# Mutating a minibinder against archaeal NusA

The target was the archaeal probable transcription termination protein NusA.

Target sequence: MGVTLEDEARRYLAVFEDVTGTTGQDCLVNDDKLLIVVESGEMGEAIGPGGQNVTQFEERVDKSVRLVEDADDPEAFVANALAPASVYNVTISQNDDLVAYVEVADQDRGVAIGSNGETIERARTLAARHFGFDDVQLL

Starting binder: SNKTYTADLPRIDFKTREEIEKKMLKELKKHLGDNYDKSSVAILEIEKKGQEEFILRFYDLKEKKFRVMVFKIIN

Backbone model:
Amino acid sequence: MGVTLEDEARRYLAVFEDVTGTTGQDCLVNDDKLLIVVESGEMGEAIGPGGQNVTQFEERVDKSVRLVEDADDPEAFVANALAPASVYNVTISQNDDLVAYVEVADQDRGVAIGSNGETIERARTLAARHFGFDDVQLL
Amino acid sequence: SNKTYTADLPRIDFKTREEIEKKMLKELKKHLGDNYDKSSVAILEIEKKGQEEFILRFYDLKEKKFRVMVFKIIN
């Protein structure tokens, strides 16, 4: 189903759209960072040449931002959330739980996990919010 | 698919973000081709990993994908 946006997240998305001219589908907020899901096909425009648009946005809100590209397909969404790790395949299993099993290039496992697990945890959070996954696991 | 690049940087002090970005763009042109310039890439994050490694996350505006490059400083 759709995601529920808090008032603060909605305000950040309004600024994002004003600065970049693109659509933000979701925004997760913590103390000094934002995680924004960008409309599929709009990532290049959201970032802008040389990063000028996303940099202007970060300056406007005084927070760093990580961007994830939206996708209608849950396998593609999970892969996008783990970018820039090279994902070979996503297999969805639905026994007792809904779990995405992800094959990444061996040299990219660290990238997929991220510092202190930050990237994989962000992917788990987004996958749960947008598609109801109970977990995302690297094979 | 994403592509990971590893480059050993000369032992030079990284004093400013501009100097780091200039060196990383030079390495990106070496790996991605001479037709890449400042507008073709967006450096999004520079993370220091340990004492001798930097992880550069960037967006390739030509190929429309996120990429990573790992830099090592050689003593």
């Amino acid at each position: 189903m759709g995601v529920t946006l808090e008032d603060e997240a909605r305000r950040y998305l309004a600024v994002f759209e004003d600065v970049t001219g693109t659509t933000g589908q979701d925004c997760l907020v913590n103390d000094d960072k934002l995680l924004i899901v960008v409309e599929s096909g709009e990532m290049g425009e959201a970032i802008g040449p040389g990063g000028q648009n996303v940099t202007q946005f970060e300056e406007r809100v005084d927070k760093s931002v990580r961007l994830v590209e939206d996708a209608d397909d849950p396998e593609a969404f999970v892969a996008n959330a783990l970018a820039p790790a090279s994902v070979y395949n996503v297999t969805i299993s639905q026994n007792d739980d809904l779990v995405a099993y992800v094959e990444v290039a061996d040299q990219d496992r660290g990238v997929a996990i991220g510092s202190n697990g930050e990237t994989i945890e962000r992917a788990r959070t987004l996958a749960a919010r947008h598609f109801g996954f109970d977990d995302v696991q690297l094979l | 698919s994403n592509k990971t690049y590893t480059a050993d940087l000369p032992r030079i002090d990284f004093k400013t973000r501009e100097e780091i970005e200039k060196k990383m763009l030079k390495e990106l042109k070496k790996h991605l081709g001479d037709n890449y310039d400042k507008s073709s890439v967006a450096i999004l994050e520079i993370e220091k990993k340990g004492q001798e490694e930097f992880i550069l996350r960037f967006y390739d505006l030509k190929e429309k994908k996120f990429r990573v490059m790992v830099f090592k400083i050689i003593n």

However plausible they look, all structures and binding effects here were computed, not measured.

## The N-terminal loop and the sheet

Round 1 combined binder mutations K3->R and Y59->A. K3 grazed the target's S86, while Y59, on strand 3, lay against its helical M43, G44 and I47. Here the pair sharply lowered predicted binding, so the starting design remained the baseline. No reliable pose emerged, but removing the ring plausibly left that patch uncovered.

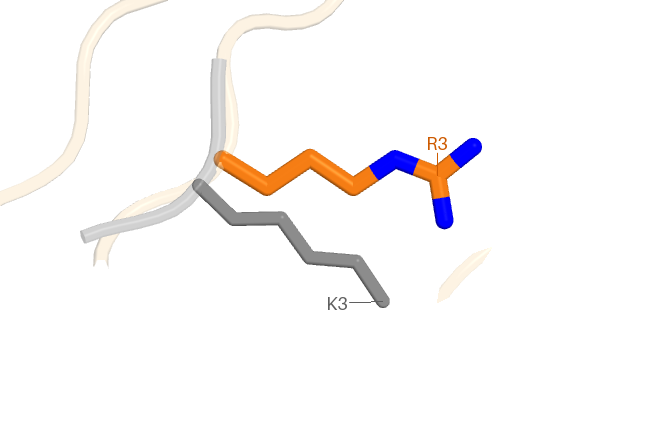
K3->R overlaid on the baseline pose, old side chain gray and new orange, with no target residue (otherwise blue) near enough to draw. These views use one predicted model apiece and draw its polar contacts as dashes; the description keeps to bonds found in a majority of the models.

Round 2 made E47->L on strand 2 and R67->V on strand 4. E47 hydrogen-bonded to target S115, and R67 brushed target P84. The predicted effect was strongly detrimental. V67 still brushed P84, but L47 found no steady partner and binder N2 lost its bond to the P84 backbone. Leucine's inability to make side-chain hydrogen bonds may have contributed.

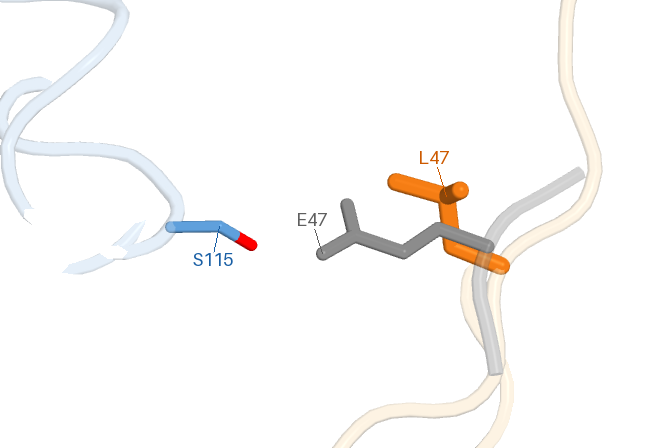
E47->L beside target S115.

Round 3 paired R57->K with R67->Y. On strand 3, R57 sat near the target's like-charged R66, while R67 skimmed target P84. Against the baseline, the variant lost on predicted affinity. K57 reached P84 but approached another positive target residue, R122, and Y67 stayed peripheral. Binder L61 also left target P49, perhaps offsetting new packing along strand 2.

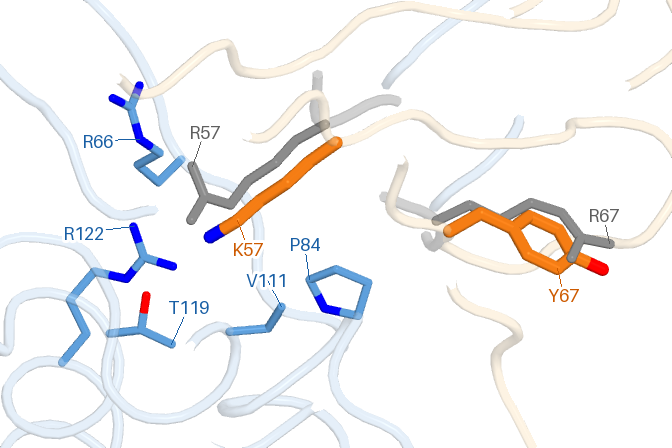
R57->K and R67->Y with target R66, P84 and R122.

Round 4 tried T4->A and L44->V. The loop residue T4 hydrogen-bonded to target D108, and L44, on strand 2, just reached target V54. The variant was predicted to bind far worse and could not be placed confidently. Losing the hydroxyl, shortening the leucine, or both may have been responsible.

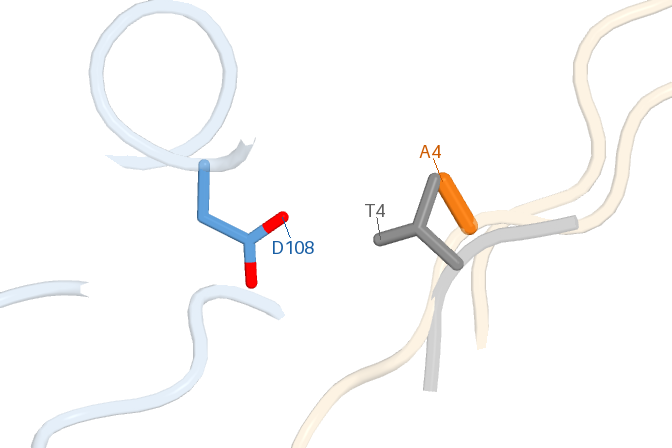
T4->A overlaid on the baseline pose near target D108.

Round 5 made S1->A and V68->T. S1 grazed target S86, while V68, on strand 4, nestled against target P84 and V111. Here the mutations lowered modelled binding. The pose shifted, leaving A1 and T68 in faint contact with target R66 and S86, respectively. Binder R57 gained a salt bridge to target D108, but N2 and T4 lost their hydrogen bonds. A hydroxyl probably suited that nonpolar patch poorly.

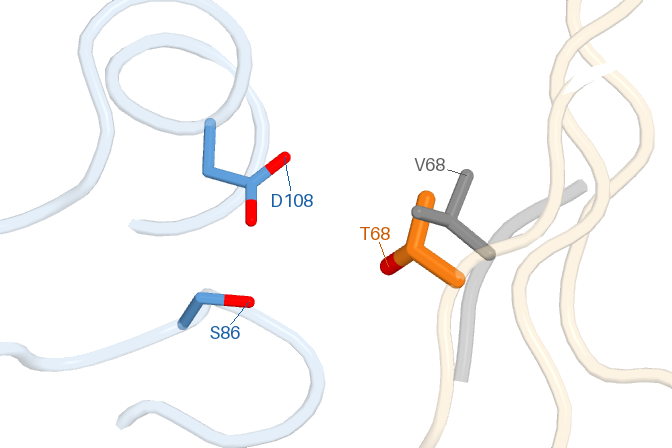
V68->T with target S86 and D108, the old binder overlaid on the new pose.

Round 6 combined E45->Y and Y59->F. E45, on strand 2, formed a salt bridge with target R66, and Y59 covered target M43, G44 and I47. The computed effect was severely detrimental, with no dependable pose. The missing charge pair was a likely cause, though tyrosine's hydroxyl may also have mattered at position 59.

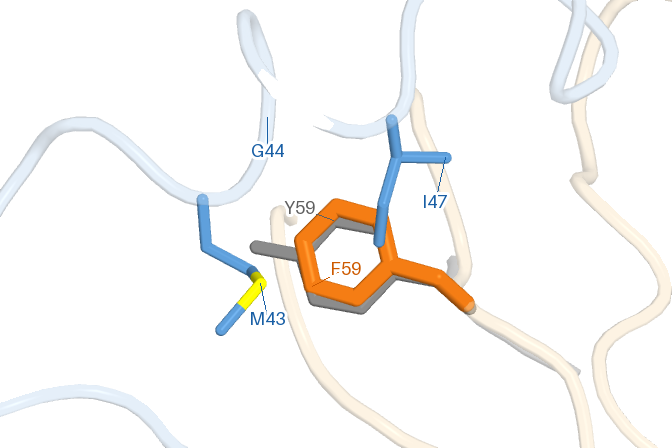
Y59->F overlaid on the baseline pose with target M43, G44 and I47.

## Around the target's G50 and P84 loops

Round 7 tried S39->Q and A42->G. The binder's S39 shared a backbone hydrogen bond with target G50, and A42 lightly touched target I47, G50 and G51. The variant fell behind the baseline on predicted affinity. Q39 leaned on target P49, G42 kept the light contacts, and the G50 bond passed to binder V41. N2 and T4 each lost a hydrogen bond, possibly because glycine loosened strand 2 and altered the fit.

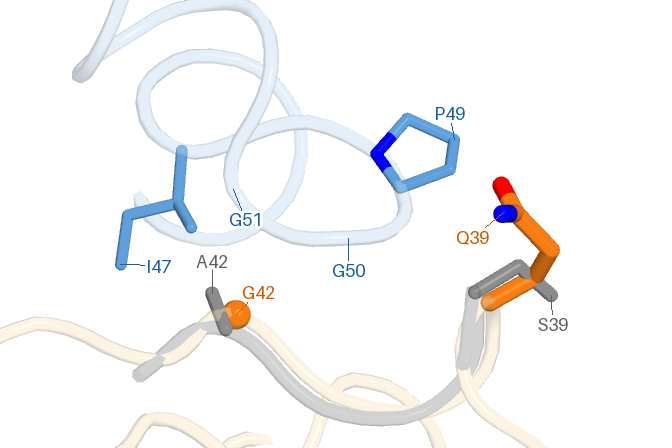
S39->Q and A42->G with target I47, P49, G50 and G51.

Round 8 changed two loops through N2->Q and K38->L. N2 rested on target P84 and hydrogen-bonded to both its backbone and S86, while K38 grazed target G50. The variant was expected to bind much worse. No trustworthy pose showed why, although the longer glutamine might have misplaced its amide.

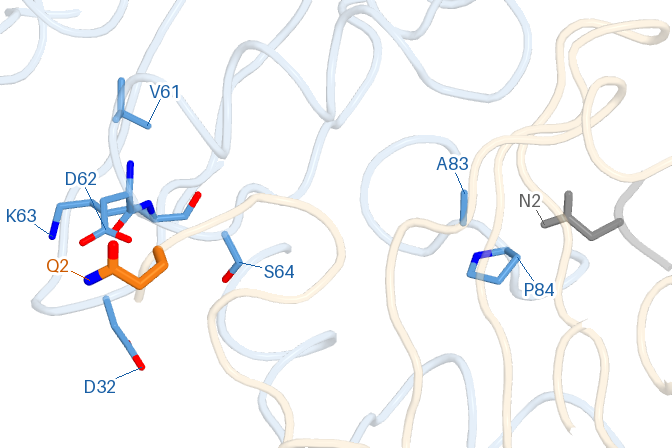
N2->Q overlaid on the baseline pose, with target residues including A83 and P84.

Round 9 paired A42->T with Y59->H. A42 skimmed target I47, G50 and G51, and Y59 pressed against target M43, G44 and I47. Here predicted binding dropped steeply, leaving no reliable pose. Threonine may have crowded the target loop, or the smaller, more polar histidine may have covered the helix poorly.

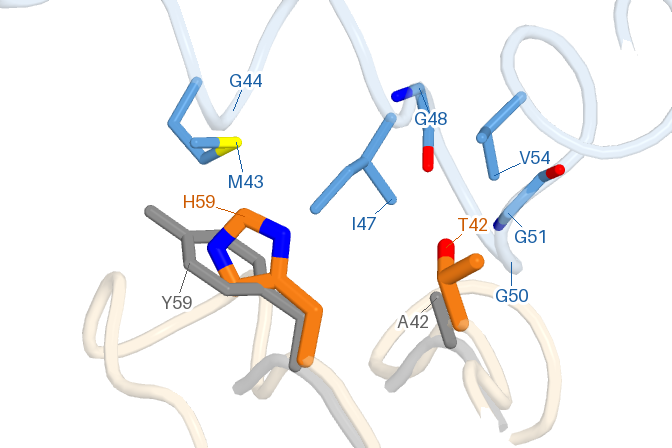
Y59->H and A42->T overlaid on the baseline pose near target M43, G44, I47 and G50.

Round 10 made S39->K and M69->F. S39 held the backbone bond to target G50, while M69, on strand 4, had no steady partner. The predicted effect was neutral, and neither mutation was kept. K39 retained the bond and added contact with target P49, F69 stayed uninvolved, and binder N2 lost its bond to target S86. A backbone interaction can plausibly tolerate different side chains.

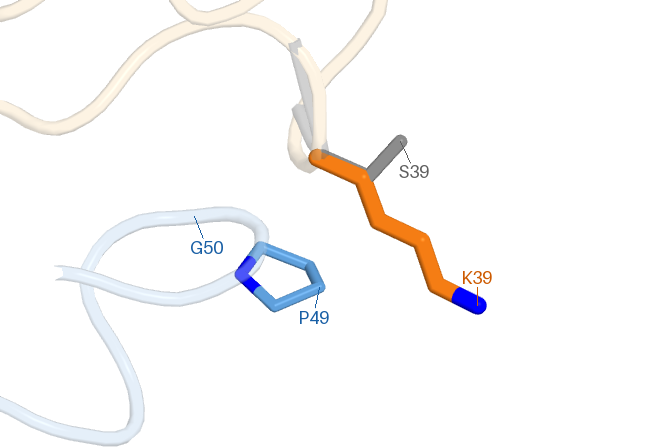
S39->K with target P49 and G50.

Round 11 combined V41->A and R57->K. V41 brushed target G50 and G51, and R57 neighbored target R66. The variant roughly tied on predicted affinity, and the baseline stayed. A41 still brushed G50, K57 met target P84, and binder E45 gained a salt bridge to target R122, perhaps balancing N2's lost hydrogen bonds. This suggested that R57->K alone did not explain round 3.

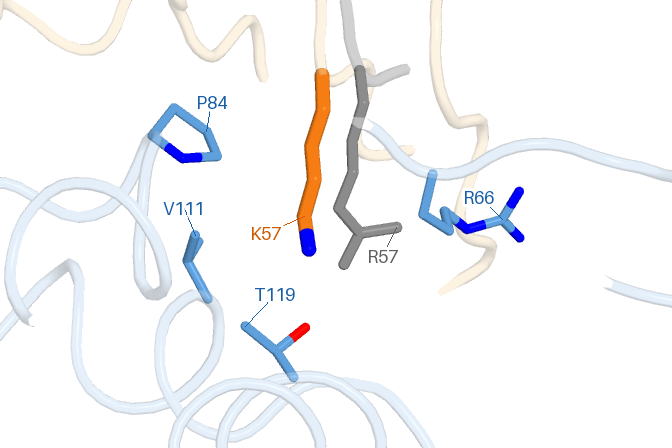
R57->K with target R66, P84, V111 and T119.

Round 12 tried L61->K and R67->Q. The loop residue L61 lay across target G44, G48 and P49, whereas R67 only skimmed target P84. The variant probably bound far worse, going by the prediction. No convincing pose emerged, but a charged lysine seemed a poor match for that uncharged glycine and proline surface.

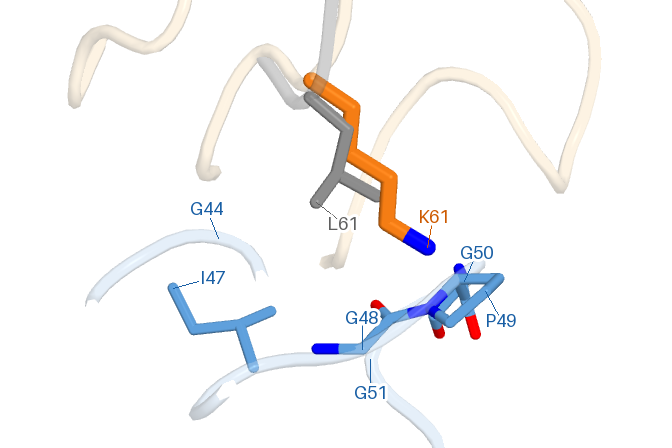
L61->K overlaid on the baseline pose near target G44, G48 and P49.

Round 13 made K3->F and V68->I. K3 grazed target S86, and V68 fitted against target P84 and V111. Here the mutations greatly reduced computed binding, and the pose was uncertain. The patch may have lacked room for an extra methyl group, but K3 also changed in round 1, so its loss could not be dismissed.

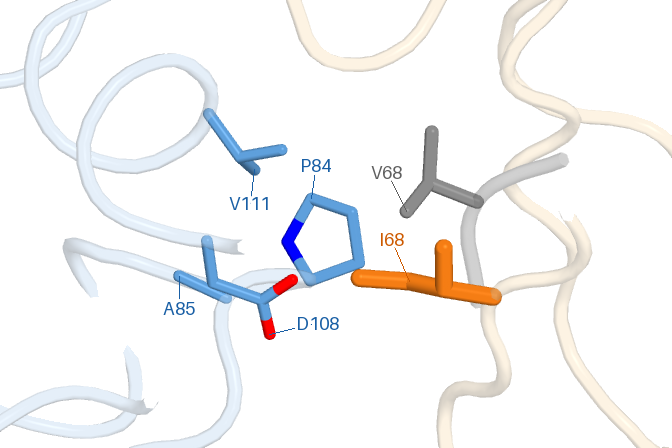
V68->I with target P84, A85, D108 and V111.

## Strand 2 and the neighboring strands

Round 14 paired S39->E with K64->N. S39 bonded to the backbone of target G50, and K64, on strand 4, had no lasting contact. The predicted effect was favorable, and this variant became the baseline. E39 kept the bond, and N64 grazed target G44.

Most contact changes lay elsewhere. Binder E47 traded its bond to target S115 for a salt bridge with R66, binder K48 bonded to S115 through its backbone, and binder K49 met target G110. Binder F66 left target I47. Better seating of strand 2 may explain the gain, though neither mutation was tested alone.

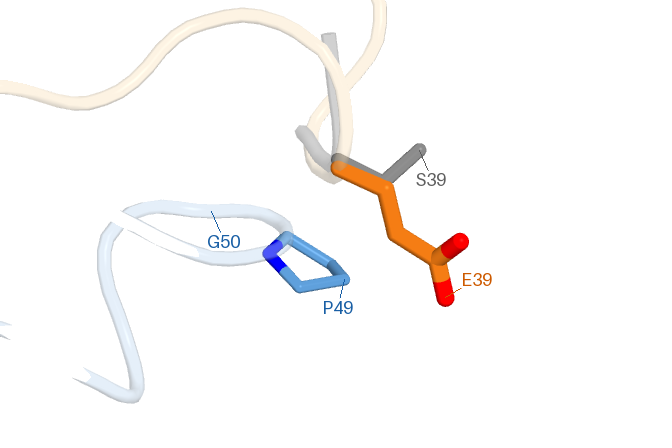
S39->E with target P49 and G50.

Round 15 added K38->S and F66->L. K38 brushed target G50, while F66, on strand 4, now contacted target M43, L67, A83 and P84. Against the baseline, the variant won on predicted affinity and was carried forward. S38 still brushed G50, and L66 kept only A83 and P84. Binder E47 gained a bond to the backbone of target S115, despite nearing the like-charged E118. The smaller leucine may have let the sheet settle, although removing the lysine could also have helped.

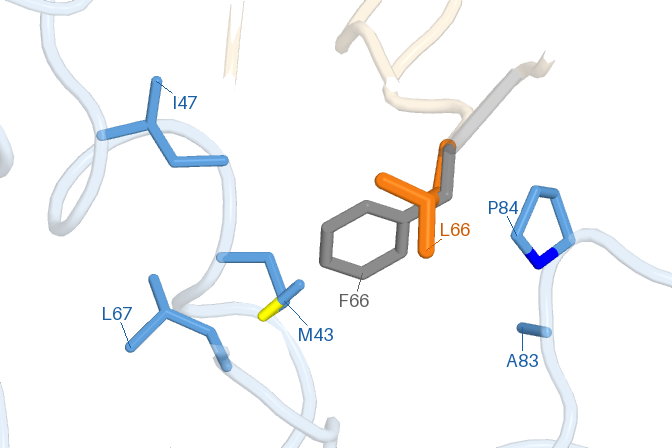
F66->L with target M43, I47, L67, A83 and P84.

Round 16 tried I55->M and R67->H. I55, on strand 3, rested on target V111, and R67 skimmed target P84. The variant was predicted to bind about equally and was not kept. M55 touched target G114 as well as V111, while H67 stayed marginal. Methionine's flexibility may have cancelled the benefit of its reach.

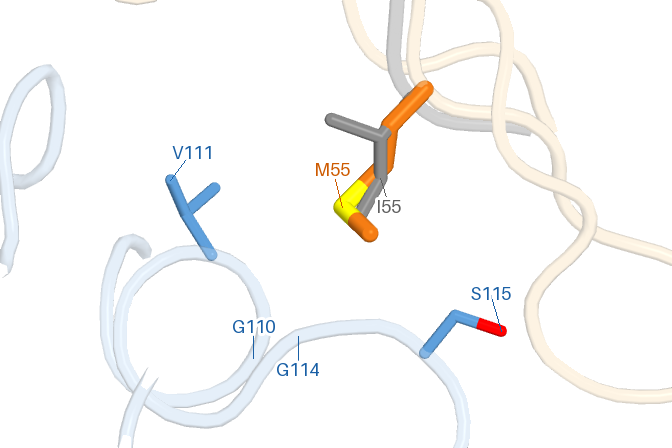
I55->M with target G110, V111, G114 and S115.

Round 17 made A42->R and E45->P. A42 now sat against target G50, and E45 paired with target R66. Here predicted binding fell heavily, with no credible pose. Arginine may have been too bulky, while proline removed a negative charge and probably disturbed strand 2.

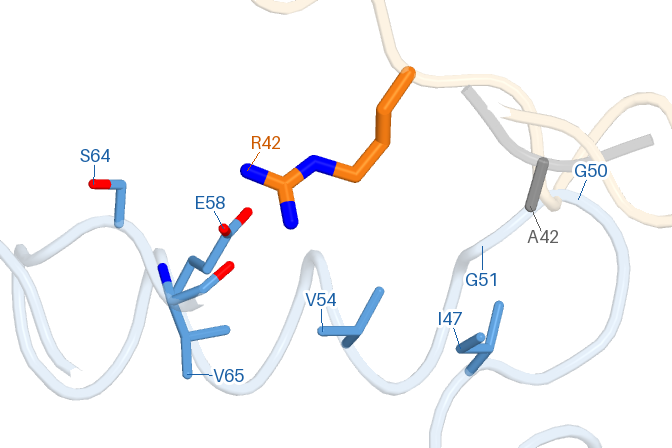
A42->R overlaid on the baseline pose near target I47, G50, G51 and V54.

## The whole interface

The best design came from round 15 and carried K38->S, S39->E, K64->N and F66->L. It was predicted to bind far better than the start, with a confidently modelled interface.

Final binder: SNKTYTADLPRIDFKTREEIEKKMLKELKKHLGDNYDSESVAILEIEKKGQEEFILRFYDLKENKLRVMVFKIIN

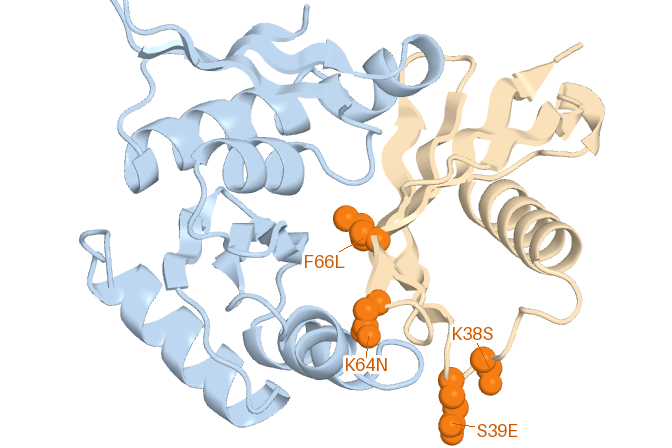
The final complex, target pale blue and binder pale orange, with mutated side chains as orange spheres.

The predictions favored a largely hydrophobic center: binder Y59 on target M43, G44 and I47, L61 over target G48 and P49, and aliphatic side chains at binder positions 44, 55, 66 and 68 against target I47, A83, P84 and V111.

Around it, they favored binder glutamates at 45 and 47 facing target R66, a hydrogen-bonding T4 for target D108, and backbone bonds from binder positions 39 and 48 to target G50 and S115. Alanine suited binder position 42, beside the target's glycine-rich loop.

Because mutations came in pairs, individual blame remained uncertain. Still, the predictions argued against replacing binder Y59 or A42, charging position 61, removing either glutamate facing R66, or making V68 larger or more polar.